# Shaping a minibinder against L-rhamnose mutarotase

The starting design is a 66-residue minibinder that lays two helices against its target, L-rhamnose mutarotase. All structures and effects described here are predictions, and none rests on a binding measurement.

Target sequence: MERVCFLLRVRADRLDEYRERHRAVWSEMREALVECGWGNYTLFLRADGLLVGYLECEDFAAAQRCMEARAVNARWQAEMAPFFELPTGDRPGSDPAAPGRGAEEAAGTVFERLEEVFHLA

Starting design: LEELRRAVRTYRELAERYGPGYVRRMVEALLRETEELMEAGEDEEDEEYKEVLRESRRALREIINQ

Here is the predicted structure of the unmutated complex.
């Protein structure tokens, strides 16, 4: 069992549309997430565009690879790509503690995975 | 089919901006689906449907081969 928490940034001028699109996530996409083991998958959106994602899975790397093989995920990620702020910097070493540095190479989206520091069962 | 056409446009733009490696796995997944649909639809009479699939396959292959 892994608990995964990650951060993304939604463009501040697209927040309302982002919310709208998530009121009716495609049924095929929801099925793929379940089949790939994304449990309790939840997205929280802060008013300034910070997106916090949470899920539980047996093996996150395997869960990600499973989704990457699904064509519906490729279509959904293409629909979502315009909403996210992508890294524009190639400013290596400017700020190694910057929150965004740990979130590279996610398919179509850059995200930062956070460290779990406490859990109460 | 419209979702497929939009996805092809988006991944072409992302590949131009960040390189084909950035989108490779997603494009490969779409290409597999496109080829499966073409194979399943060989007897399809709707020529426009088949043409959209052929165009999408061509575009997806071009993205991968950059």
């Amino acid at each position: 069992m892994e608990r995964v928490c990650f951060l993304l940034r939604v463009r501040a001028d697209r927040l309302d549309e982002y919310r709208e699109r998530h009121r009716a996530v495609w049924s095929e996409m929801r099925e793929a997430l379940v089949e790939c083991g994304w449990g309790n998958y939840t997205l929280f959106l802060r008013a300034d565009g910070l997106l916090v994602g949470y899920l539980e899975c047996e093996d996150f790397a395997a869960a990600q690879r499973c989704m990457e093989a699904r064509a519906v995920n490729a279509r959904w990620q293409a629909e979502m790509a315009p909403f996210f702020e992508l890294p524009t910097g190639d400013r290596p070493g400017s700020d190694p503690a910057a929150p965004g540095r740990g979130a590279e190479e996610a398919a179509g989206t850059v995200f930062e995975r956070l460290e779990e520091v406490f859990h109460l069962a | 089919l419209e979702e497929l056409r939009r996805a092809v446009r988006t991944y072409r733009e992302l590949a131009e901006r960040y390189g084909p490696g950035y989108v490779r796995r997603m494009v490969e997944a779409l290409l597999r689906e496109t080829e499966e649909l073409m194979e399943a639809g060989e007897d399809e009479e709707d020529e426009e449907y088949k043409e959209v699939l052929r165009e999408s396959r061509r575009a997806l292959r071009e993205i991968i081969n950059q």

From the binder's first helix, A7, T10 and Y11 rest on a target helix bearing A74, R75 and A78. From its second, M26 and L30 also close in on target A74. Salt bridges surround this patch, joining binder E3 and E33 to target R75, binder R6 to target E79, and binder R25 to target E68.

Each step below alters the template, meaning the best design so far, and is judged against it.

## 1. A7G

What happens when A7G removes a methyl group from the binder's first helix?

Result: The predicted effect is strongly negative. Binder A7 sits against target R75, and with glycine there the binder cannot be placed reliably. Glycine both removes the contact and tends to loosen helices, and either could be responsible. The template keeps A7.

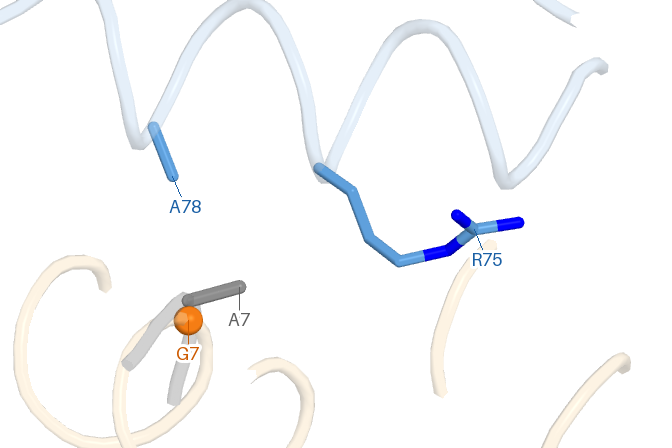
A7G is laid onto the template's pose, with the old side chain in gray, the new residue in orange, and target R75 and A78 in blue. Dashes in these pictures mark polar contacts in a single prediction; the discussion ignores those that don't recur across predictions.

## 2. L30M

How does L30M, a swap between two nonpolar side chains in the second helix, fare?

Result: The variant is inferior by the score. Binder L30 lies against target A74, while the methionine version finds no dependable pose. The branched, less flexible leucine may fit this small alanine better, and it stays.

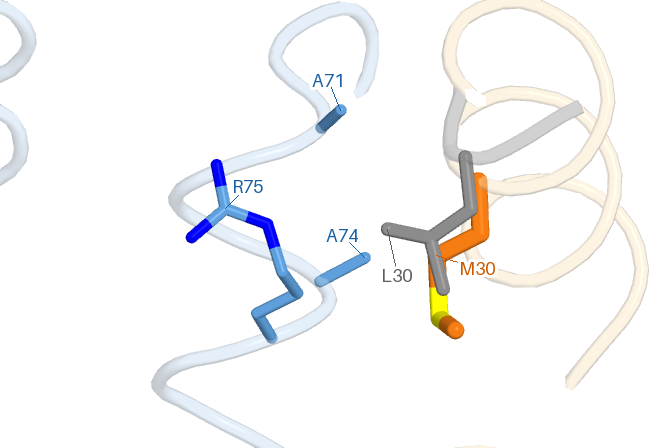
L30M is shown beside target A71, A74 and R75.

## 3. M26L

What does the opposite swap, M26L, do one turn earlier?

Result: The predicted effect is roughly neutral. Binder M26 touches target A74, Q77 and A107, and leucine retains the first two. This suggests that the A107 contact matters little. With nothing gained, the template keeps methionine.

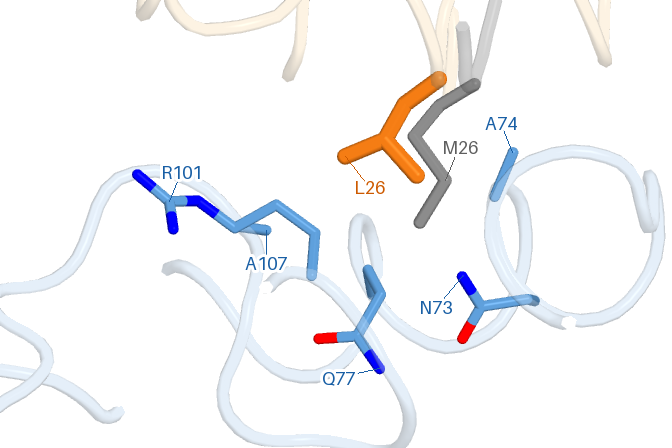
M26L appears among target N73, A74, Q77, R101 and A107.

## 4. R6E/Y22R

What follows from R6E/Y22R, which reverses a charge on the first helix and adds one to the second?

Result: The pair is expected to hurt badly and is dropped. In the template, binder R6 forms a salt bridge with target E79, and binder Y22 rests on target G108. The variant has no trustworthy placement. Glutamate facing E79 could be repelled, but neither substitution is tested alone.

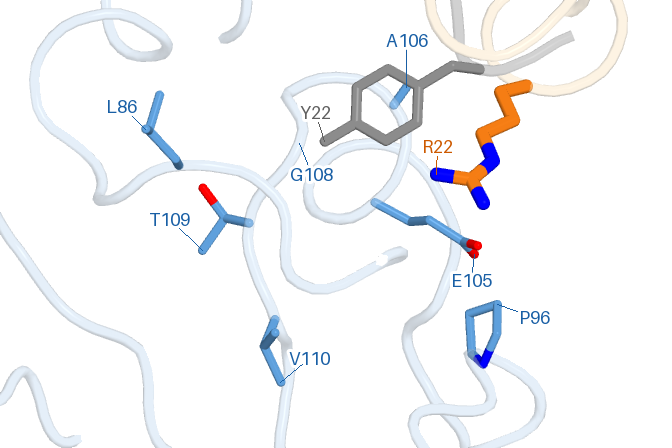
Y22R is shown with nearby target residues, including L86, E105 and G108.

## 5. Y11M

How does the design respond when Y11M exchanges a ring in the first helix for a flexible chain?

Result: The predicted effect is negative. Binder Y11 packs against target A74 and A78 and hydrogen-bonds to their backbone, whereas the variant's pose is uncertain. Methionine has neither the flat ring nor the hydroxyl, so it probably fills this double role poorly. Y11 remains.

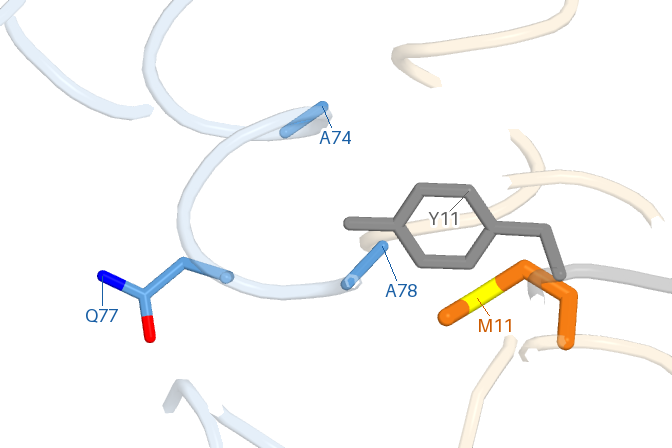
Y11M is drawn next to target A74, Q77 and A78.

## 6. E3R/L14Y

What comes of E3R/L14Y, a charge reversal and a new ring along the first helix?

Result: This design is superior by the score and becomes the template. Binder R3 still touches target W26, though the glutamate's salt bridge to target R75 is gone. Binder L14 only grazes target A81 and L86, while Y14 settles against A81. That fuller contact is a plausible source of the gain, but this step cannot divide the credit.

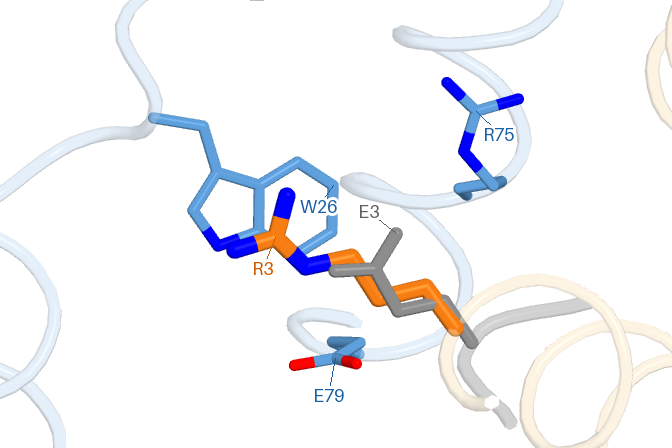
E3R is shown with target W26, R75 and E79.

## 7. V23Y

Does it matter if V23Y enlarges a side chain in the second helix?

Result: The substitution is expected to help, and it is carried forward. Binder V23 has no consistent contact with the target, and Y23 merely brushes target A81. So light a touch does not explain the gain.

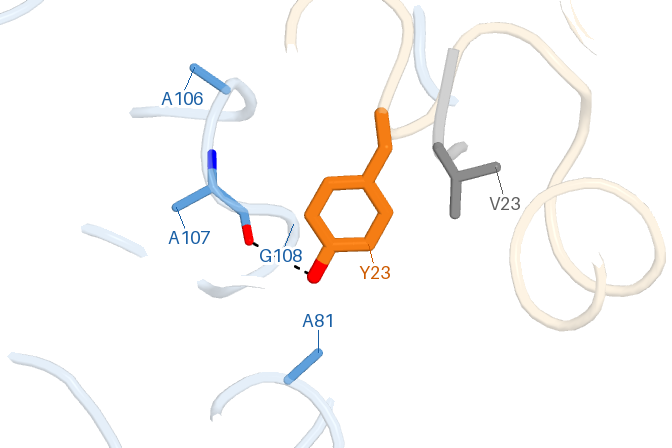
V23Y appears near target A81, A106, A107 and G108.

## 8. R3E/Y14L

With binder Y23 in place, what happens when R3E/Y14L restores two starting residues?

Result: By the score, the reversion is inferior. Binder E3 keeps the contact with target W26 and regains its salt bridge to target R75, but L14 only skims target A81 and L86. The binder shifts, bringing its Y22 onto target P87. The recovered bridge apparently does not make up for what is lost, so R3 and Y14 stay.

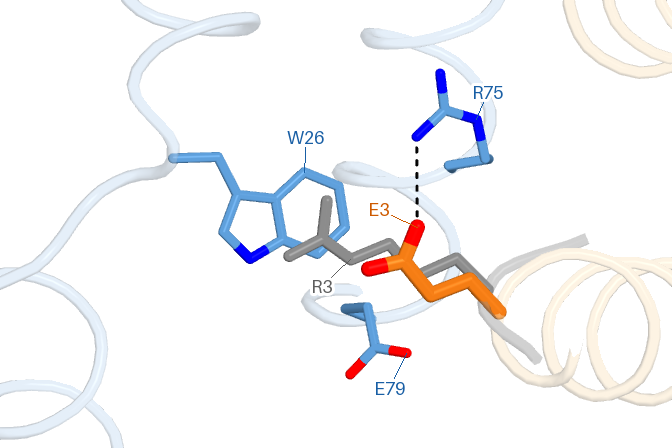
R3E is drawn alongside target W26, R75 and E79.

## 9. M26E

What is the effect of M26E, which puts a negative charge on the second helix?

Result: It is expected to hurt severely. Binder M26 covers target A74 and Q77, and no reliable pose emerges with glutamate. Since leucine is tolerated here in step 3, the likely problem is the cost of burying a charge where a nonpolar group fits. The template is unchanged.

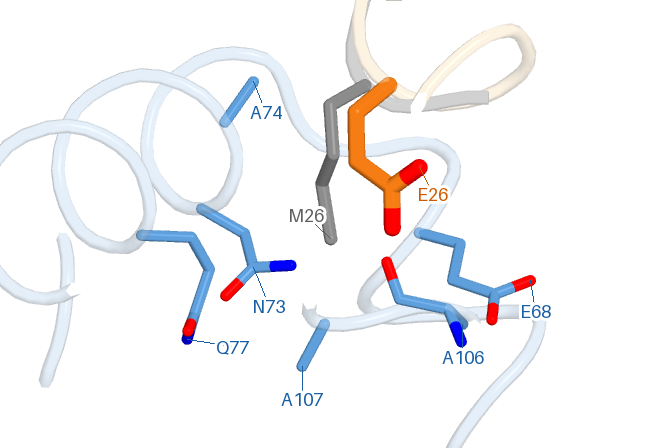
M26E is laid onto the template's pose among target residues including E68, A74 and Q77.

## 10. Y14M

How does methionine compare with tyrosine when Y14M is made alone?

Result: Methionine is inferior by the score. The packing of binder Y14 on target A81 dwindles to a glancing touch, although binder M26 picks up target E68 and G108. Like leucine, methionine seems to cover A81 less well than the ring does. Y14 is retained.

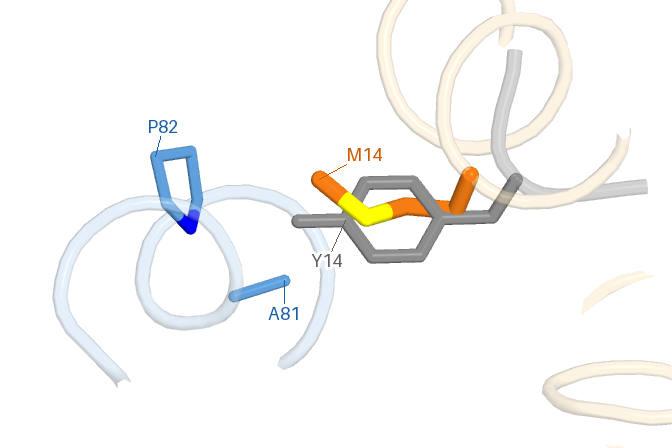
Y14M is shown beside target A81 and P82.

## 11. R3W

What happens when R3W brings a binder tryptophan near the target's own W26?

Result: The predicted effect is sharply negative, and R3 stays. Arginine lies against target W26, but the tryptophan variant cannot be positioned with confidence. Both glutamate and arginine make this contact, so the site may accept a flexible, polar side chain more readily than a bulky ring.

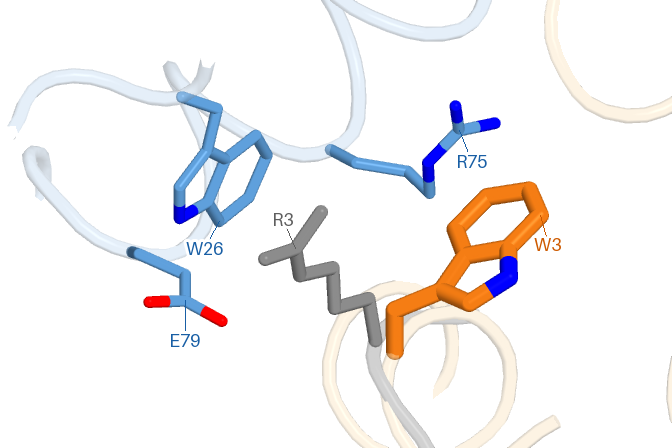
R3W is laid onto the template's pose near target W26, R75 and E79.

## 12. Y22L

What does Y22L do by trading a ring in the second helix for a smaller, branched side chain?

Result: The predicted effect is positive, and L22 joins the template. Binder Y22 only brushes target L86 and P87 at this stage. Leucine nestles against target P87 and G89, and its backbone hydrogen-bonds to that of target D90.

The pose shifts too. Binder Y14 and Y18 now meet target P87, with Y18 leaving L86, and binder Y23 hydrogen-bonds to the backbone of target T88. The smaller side chain may let this target loop settle against several binder residues at once.

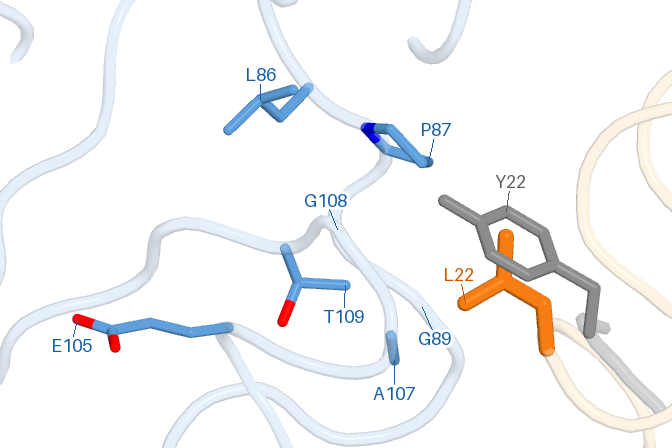
Y22L appears with target residues including L86, P87 and G89.

## 13. Y14F

What changes when Y14F keeps the ring but removes its hydroxyl?

Result: The variant is far inferior by the score and is set aside. Binder F14 still touches target A81, but lacks tyrosine's hydrogen bond to the A81 backbone and its contact with target P87. As the pose moves, binder L22 leaves target P87 and G89, and binder Y11 loses its hydrogen bond to target A78. New contacts from binder Y23 to target G108 and binder A29 to target A69 do not compensate. The hydroxyl, also absent from leucine and methionine, probably helps hold this arrangement.

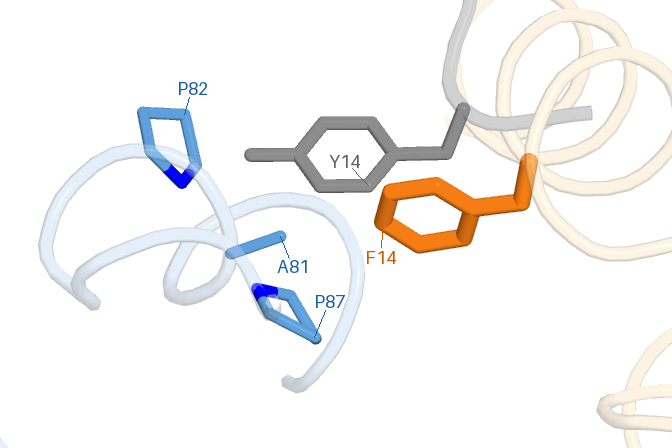
Y14F is drawn with target A81, P82 and P87.

## 14. Y18L

How does a tyrosine-to-leucine swap play out in the first helix, as Y18L?

Result: This substitution is expected to hurt greatly. Binder Y18 rests on target P87, whereas L18 scarcely reaches target L86. The binder shifts, its Y14 loses P87, and its L22 loses both P87 and G89. Aromatic rings often pack well on proline, and this one may steady the loop for its neighbors. The template keeps Y18.

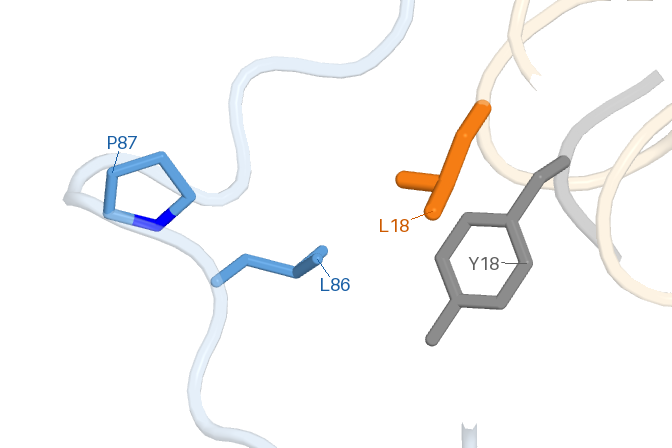
Y18L is shown next to target L86 and P87.

## 15. R6E/Y23L

What is the outcome of R6E/Y23L, which alters one residue on each helix?

Result: The predicted effect is heavily negative, and neither substitution is kept. In the template, binder R6 pairs with target E79, while binder Y23 hydrogen-bonds to the backbone of target T88 and lies against G89. The variant yields no convincing pose. R6E also appears in step 4, which makes charge repulsion a suspect, but losing the tyrosine could matter as much.

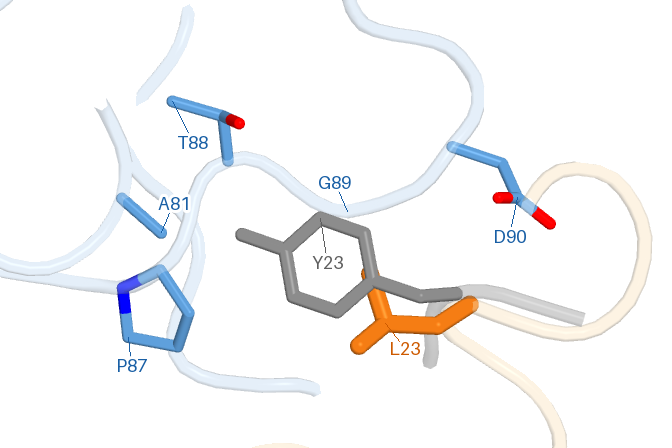
Y23L is laid onto the template's pose near target A81, P87, T88, G89 and D90.

## 16. L22A

What happens when L22A makes binder position 22 smaller again?

Result: Alanine is much inferior by the score, so leucine stays. Binder L22 engages target P87, G89 and D90, while A22 holds no lasting contact. In the shifted pose, binder Y23 loses target T88 and G89, and the backbone of binder R24 loses its hydrogen bond to target D90. Alanine appears too short to support the loop.

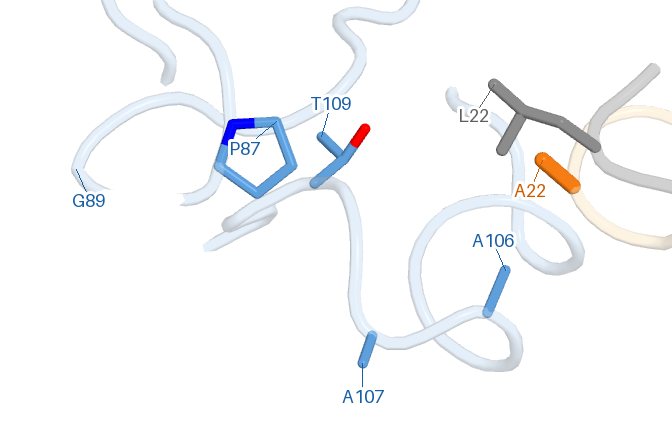
L22A appears with target residues including P87 and G89.

## The resulting design

The best design is the template from step 12, which carries E3R/L14Y/Y22L/V23Y. It is far superior to the start by the score, and its interface is predicted with confidence.

Final design: LERLRRAVRTYREYAERYGPGLYRRMVEALLRETEELMEAGEDEEDEEYKEVLRESRRALREIINQ

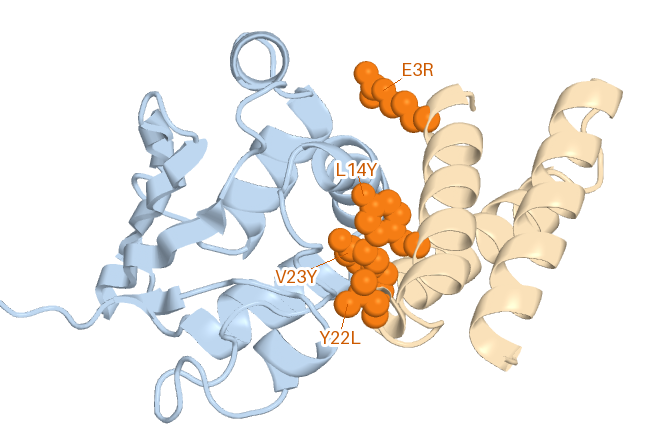
The whole complex shows the target in pale blue and the binder in pale orange, with side chains that differ from the start as orange spheres.

## What this target wants from a binder

Against the target helix bearing A74, R75 and A78, the predictions favor close packing backed by hydrogen bonds to the backbone. On the binder, that means alanine at 7, tyrosine at 11, leucine at 30, and a nonpolar residue at 26, where methionine and leucine do about equally well in the starting design.

Around target A81 and the loop from P87 to D90, they favor binder tyrosines at 14, 18 and 23, with a medium-sized leucine at 22. These contacts seem interdependent, since changing one residue can dislodge others. The binder backbone at 22 and from 24 to 26 adds hydrogen bonds to target D90.

At the edges, the favored design places binder R3 against target W26 and keeps salt bridges from binder R6, R25 and E33 to target E79, E68 and R75, respectively, though no step isolates those bridges.

In the binder, the predictions argue against glycine at 7, tryptophan at 3, glutamate at 26, alanine at 22, methionine at 30, and giving up the tyrosine at 11, 14 or 18, even for phenylalanine at 14. Glutamate at 6 also looks unfavorable, on the weaker evidence of paired substitutions.